# Shaping a minibinder against a proteasome subunit

A phenylalanine closes the target chain, just beyond two glycines and a hydrophobic strand. The target is 26S proteasome non-ATPase regulatory subunit 4 homolog isoform X2 from Rutidosis leptorrhynchoides, possibly just one domain of it. All structures and outcomes here are computed, and none is measured at the bench.

Target sequence: MVEKEGIMICIDNSKWMSFITNRHNYYLQLKCVRSYCRAKLKANPDNVIGIVTTGIEGVNNLLEPTSDLDKILNHLKCIWKVNSGDLNISGGLVASMTYLKCLHDPSTQKRILIFTGGF

Starting binder: MSEEEEEEAEKFLEEAIEKLKKMGGNVVPVRPDGKVEVEIDKVLVIIISPLLVLKIEKTEDPNEVLS

This is the structural model for those sequences.
Amino acid sequence: MVEKEGIMICIDNSKWMSFITNRHNYYLQLKCVRSYCRAKLKANPDNVIGIVTTGIEGVNNLLEPTSDLDKILNHLKCIWKVNSGDLNISGGLVASMTYLKCLHDPSTQKRILIFTGGF
Amino acid sequence: MSEEEEEEAEKFLEEAIEKLKKMGGNVVPVRPDGKVEVEIDKVLVIIISPLLVLKIEKTEDPNEVLS
Repeated sequence: MVEKEGIMICIDNSKWMSFITNRHNYYLQLKCVRSYCRAKLKANPDNVIGIVTTGIEGVNNLLEPTSDLDKILNHLKCIWKVNSGDLNISGGLVASMTYLKCLHDPSTQKRILIFTGGF
Repeated sequence: MSEEEEEEAEKFLEEAIEKLKKMGGNVVPVRPDGKVEVEIDKVLVIIISPLLVLKIEKTEDPNEVLS
């Protein structure tokens, strides 16, 4: 049995991802996140995955850690529709650390994926 | 893609790494595949560049790449 993981994913949906040269990477990022979430929850259904964005004020783009794949996939559809604001990696990291530190089981392995579109 | 885009991506990655170091991260050596891992307060932070995203798209096992 794979050890339980708590995972926060920082998605780069900054305004830079809306430029024509970066739109392909934006779609690939979301496609990659979808495939990753499916794989992790298949490996251990008790895994929890949360999502924040680095290019938007976090209130409407935050998903608290959950094992519910349908919730995750629906949240990704909402993120796909909204990309604005400057890139704020440190803000996404701080929020991610906060949610992972709040997990009830301290033995849960903790991981943050930070996607960077580069521009 | 272009050499200019690769240079800008490298500068961006270096800036992200420096920001993580200022937050108290223990930097793990940059892997040959360009994946950057940093440990902060027992949390493994993985920085994923556009080139790594393309590699993940071509594989059917994203856990193998991102594990």

The 67-residue binder pairs its third strand with target residues K110 to T116. Its first helix lies against target I89, L93 and the terminal F119, while its second and third helices cover target L28, C32 and Y36. Every swap is made in the binder and judged against the working design, the best so far.

## Trial 1

Does predicted binding rise after K19→E/L44→K?

Result: Yes, it rises, and both swaps carry forward. On the first helix, E19 packs against target I89, where lysine had no steady contact. K44 keeps the strand's backbone hydrogen bonds to target K110 and I112, but brings a positive charge near target R111. The new packing may outweigh that repulsion.

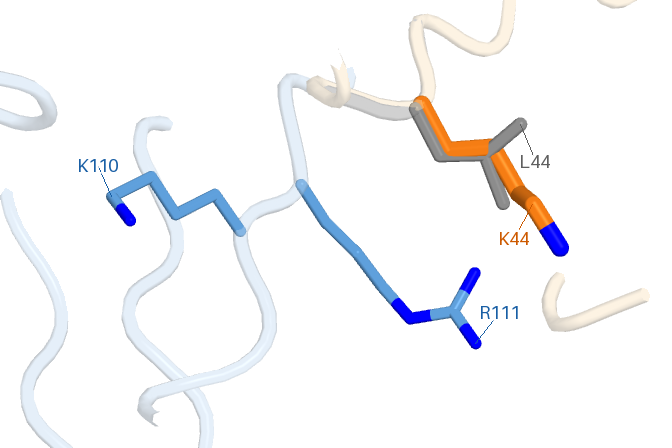
L44→K near target K110 and R111, with the old side chain gray, the new one orange and target residues blue. Dashes in these pictures mark polar contacts in a single prediction; some don't hold up in repeat predictions, and the text doesn't count them.

## Trial 2

Briefly: L51→W/L66→V and predicted binding?

Result: The pair impairs it, and the model cannot place the variant reliably. L51 had no steady target contact, while L66, on the third helix, rested on target Y36. Shorter, branched valine may miss that ring, but the bulky tryptophan could equally be responsible.

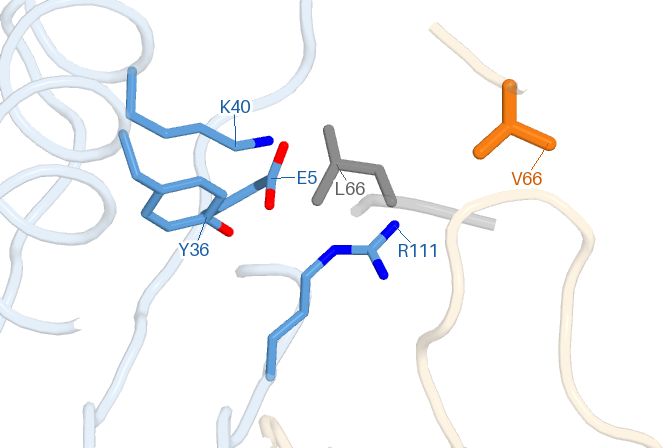
L66→V laid onto the earlier design's pose, with target Y36, K40 and R111.

## Trial 3

Say we engineer E5→D/I40→T into the binder. Gain, loss or no real change in predicted binding?

Result: Loss, with no dependable pose to inspect. Binder E5 had no lasting target contact, and I40, on the second strand, only grazed target L93 and M97. Polar threonine may suit those greasy neighbors poorly.

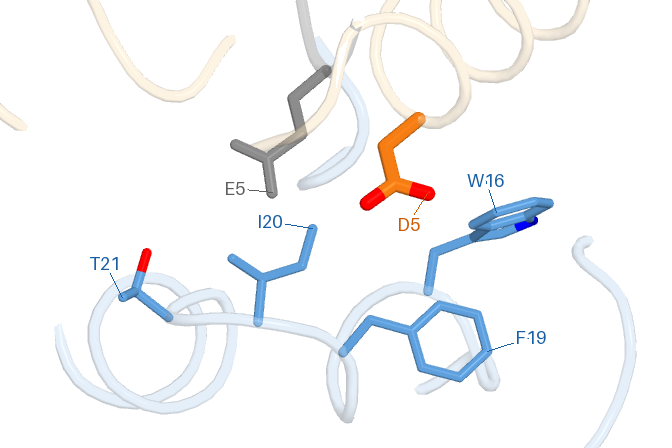
E5→D, shown with target W16, F19, I20 and T21.

## Trial 4

Does A9→M/F12→V/L13→I/L66→E weaken the modelled interaction?

Result: Yes, it does. Along the first helix, M9 adds target G118 to its contact with F119, position 12 moves from target W16 to L87 and I89, and I13 brushes target T116. E66 gives up leucine's packing on target Y36, a plausible cost, though no swap is isolated.

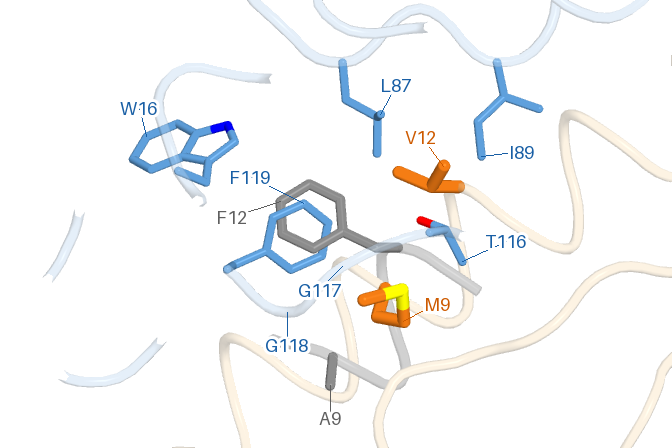
F12→V and A9→M among target W16, L87, I89 and F119.

## Trial 5

Would V28→L/L54→R be worth keeping for binding?

Result: Yes, predicted binding improves, and both join the working design. Position 28 makes no steady target contact either way. On the second helix, position 54 trades packing on target L28 for a hydrogen bond to target N25. Arginine's long reach and polar tip seem to suit that amide.

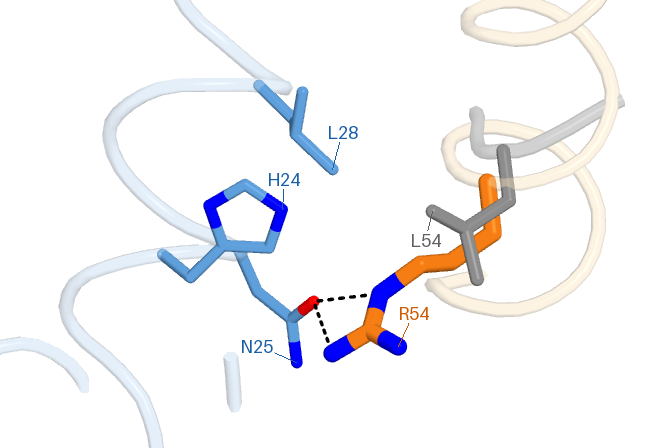
L54→R beside target H24, N25 and L28.

## Trial 6

What does E8→R/M23→H/V45→I/N63→E do to the predicted strength of the complex?

Result: It strengthens the complex, and all four stay. R8 gains packing on target F119. H23 keeps methionine's contact with target L93 and adds a hydrogen bond to target S90. I45, like valine, sits on target I112 and I114, while E63 adds a salt bridge to target K40. The credit cannot be divided.

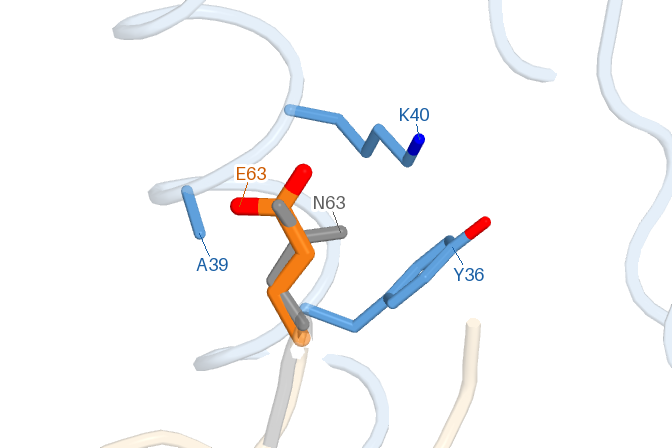
N63→E beside target Y36, A39 and K40.

## Trial 7

Does predicted binding rise after L20→I/I45→A?

Result: No, it falls. Position 20, on the first helix, loses target L93, and position 45 loses target I114. Binder K44 also drops its backbone bond to target K110. Alanine probably leaves this hydrophobic patch underfilled, and a new hydrogen bond from binder E19 to target S90 does not compensate.

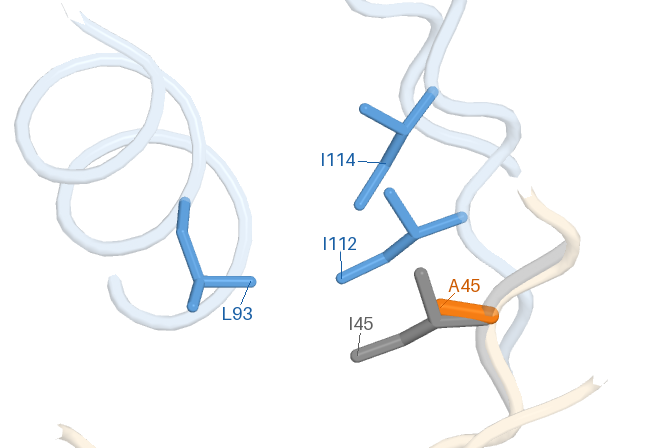
I45→A facing target L93, I112 and I114.

## Trial 8

Briefly: H23→T/I45→V and computed binding?

Result: The pair impairs it. T23 still touches target L93 but lacks histidine's hydrogen bond to target S90. V45 keeps both of isoleucine's partners, yet binder L20 slips off target I114. Either the missing bond or looser packing could explain the decline.

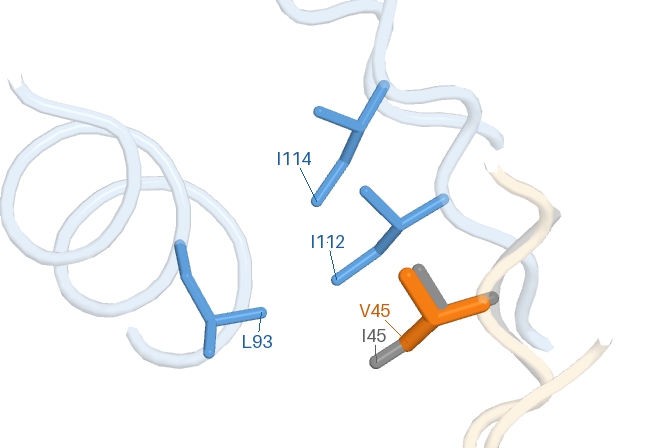
I45→V facing target L93, I112 and I114.

## Trial 9

Say we introduce P29→A/P50→Q/P62→V/S67→N. Gain, loss or no real change in predicted binding?

Result: Gain, so all four carry forward. Q50 packs on target N25 and F119 and makes a backbone hydrogen bond with target T116. Proline has no amide hydrogen to donate, so replacing it may help extend the strand pairing. V62 adds target Y36 to its contact with S35, and N67 hydrogen-bonds to target K40. Position 29 stays off the interface.

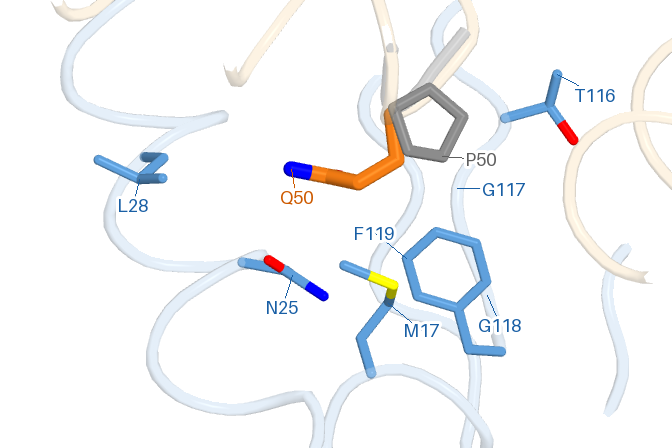
P50→Q among target N25, T116, G118 and F119.

## Trial 10

Does A16→Q/H23→I/D41→I/S49→K weaken the modelled interaction?

Result: Yes, severely, and the pose becomes too uncertain to read. A16 had packed on target I89, where glutamine may be too large, and isoleucine cannot repeat H23's side-chain hydrogen bond to target S90. D41 and S49 had only skimmed target M97 and T116, respectively.

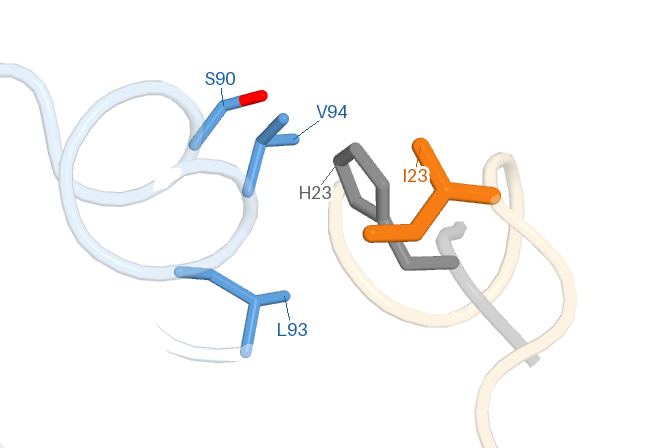
H23→I laid onto the earlier design's pose, with target S90, L93 and V94.

## Trial 11

Would I48→F/E63→Q be worth keeping for binding?

Result: No, predicted binding declines. F48 retains the strand's backbone bonds and its packing on target L113 and F115. Neutral Q63 loses the salt bridge to target K40, and binder V62 leaves target Y36. Either the ring's bulk or the lost charge could be involved.

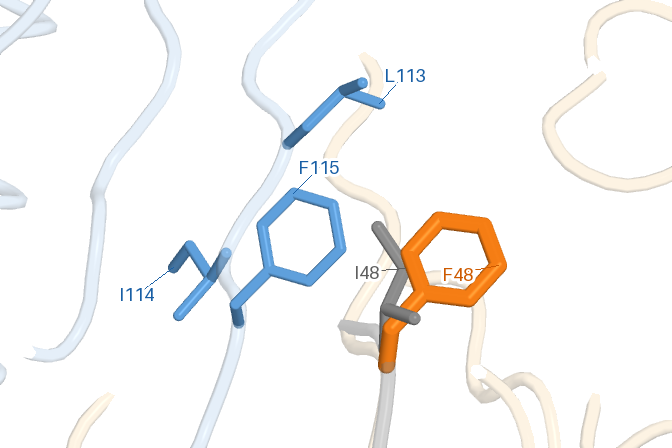
I48→F against target L113, I114 and F115.

## Trial 12

What does L13→T/E63→V do to the predicted strength of the complex?

Result: Nothing notable, so the working design stands. Position 13 still just brushes target T116. V63 keeps target A39 but loses the K40 salt bridge, and binder Q50 loses its backbone bond. The bridge therefore looks dispensable, which casts some suspicion on F48 in the previous trial.

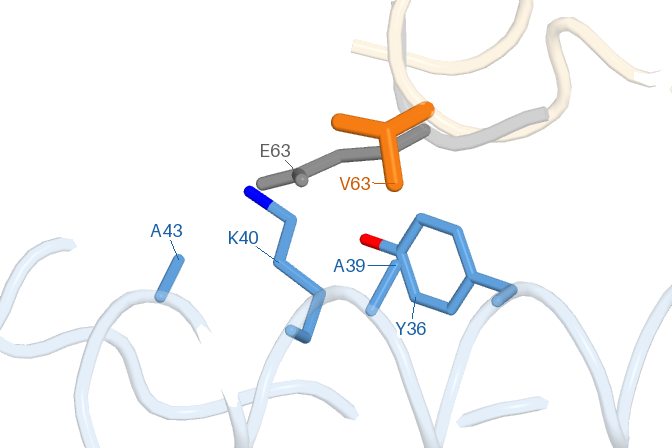
E63→V near target Y36, A39, K40 and A43.

## Trial 13

Does predicted binding rise after L13→F/S49→T?

Result: No, it falls. F13 loses leucine's faint contact with target T116, while T49 touches that residue as lightly as serine did. Binder Q50's backbone bond disappears, but it also did so in trial 12 without evident cost. The contacts leave this decline unexplained.

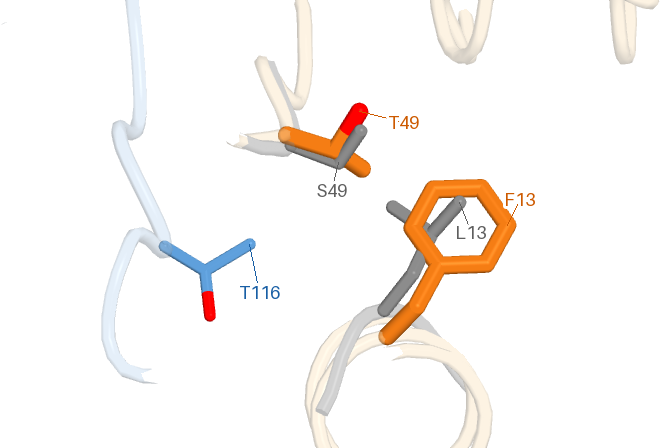
S49→T and L13→F around target T116.

## Trial 14

Briefly: F12→I/I56→L and predicted binding?

Result: The pair improves it, and both swaps are kept. Position 12 leaves target W16 and G118, keeps F119 and gains T116, while L56 loosens the second helix's contact with target C32. Binder I48 gains another hydrogen bond to target T116, and binder E63 reaches target Y36. The smaller I12 may let the strand end settle.

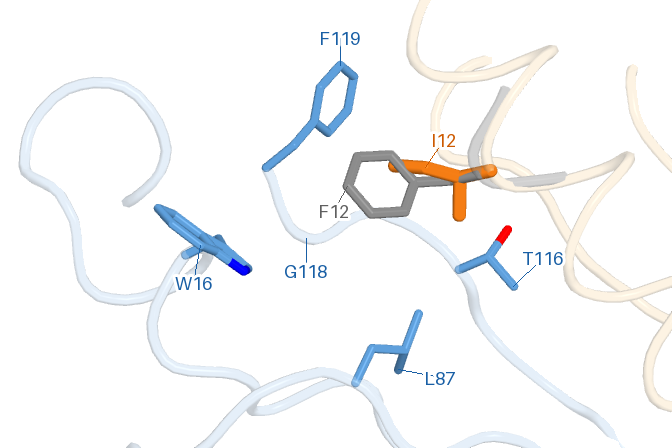
F12→I among target W16, T116, G118 and F119.

## Trial 15

Say we engineer in A16→Q/E19→K/I46→M/E57→Q. Gain, loss or no real change in computed binding?

Result: A large loss. Q16 touches target T116 as well as I89, and K19 lets go of I89. M46 adds target L113, and Q57 stays on target L28. Binder L20 loses target I114, and binder I48 loses its extra hydrogen bond. Both variants containing Q16 fare very poorly, which suggests crowding without proving it.

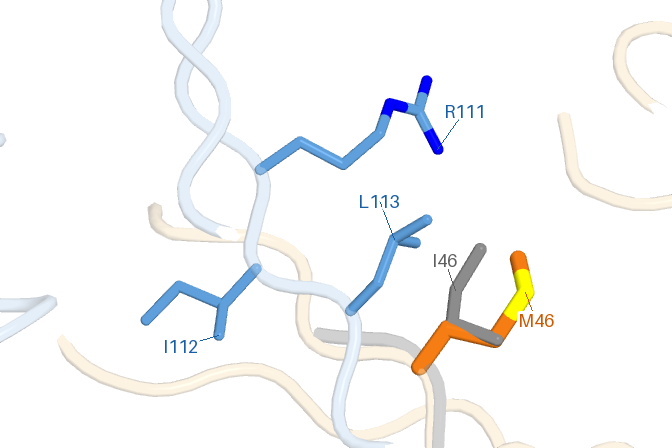
I46→M alongside target R111, I112 and L113.

## Trial 16

Does I45→M/L66→E weaken the modelled interaction?

Result: Yes, greatly. M45 adds target L93 to its packing. E66 forms salt bridges with target K40 and R111, but loses target L113 and approaches the like-charged target E5. Binder E63 also loses target Y36 and K40. The new bridges may not repay putting a charge in leucine's hydrophobic seat, though methionine could share the blame.

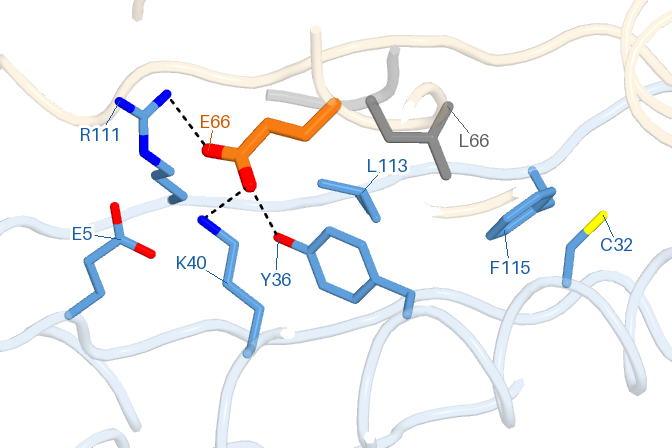
L66→E among target E5, Y36, K40, R111 and L113.

## Trial 17

Would E39→L/E57→L be worth keeping for binding?

Result: No, predicted binding declines. Position 39 has no steady target contact in either form. L57 keeps target L28 and adds K31 and C32, while binder E63 loses target Y36. The contacts offer no clear cause, although leucine does give up a negative charge near target K31.

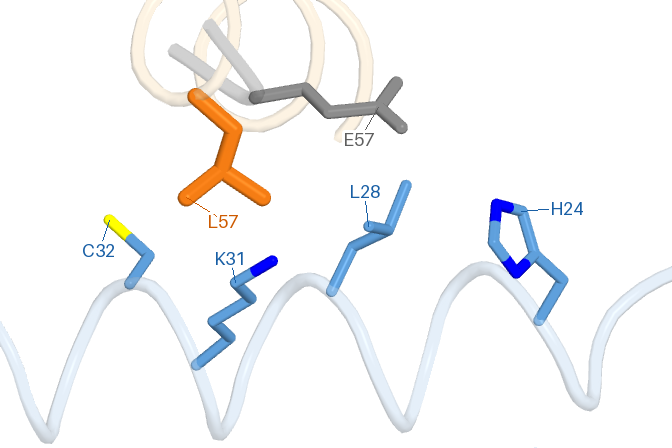
E57→L beside target H24, L28, K31 and C32.

## What the target wants

The best design combines trials 1, 5, 6, 9 and 14. It is predicted to bind far better than the start, with a confidently modelled interface.

Final binder: MSEEEEERAEKILEEAIEELKKHGGNVLAVRPDGKVEVEIDKVKIIIISQLLVRKLEKTEDVEEVLN

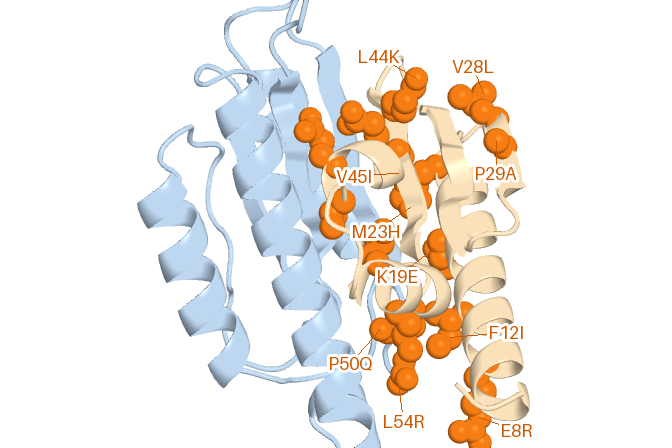
The final complex, with the target pale blue, the binder pale orange and side chains that differ from the start as orange spheres.

The predictions favor a binder strand whose backbone, at positions 44, 46, 48 and 50, pairs with the target strand from K110 to T116. Medium aliphatic side chains flank that pairing: I45 on target I112 and I114, and I48 on target L113 and F115. Binder I40 and V43 cover target M97.

On the first helix, they favor isoleucine at 12 near target F119, a small alanine at 16 against target I89, and leucine at 20 against target L93 and I114. At the other end, binder V62 and L66 cover target Y36. Polar partners suit the rim: H23 for target S90, R54 for target N25 and N67 for target K40. The salt bridge from binder E63 appears optional.

The predictions argue against glutamine at 16, glutamate or valine at 66, and replacing I45 or H23 with the residues tried. Because swaps always come in groups, these preferences remain inferences.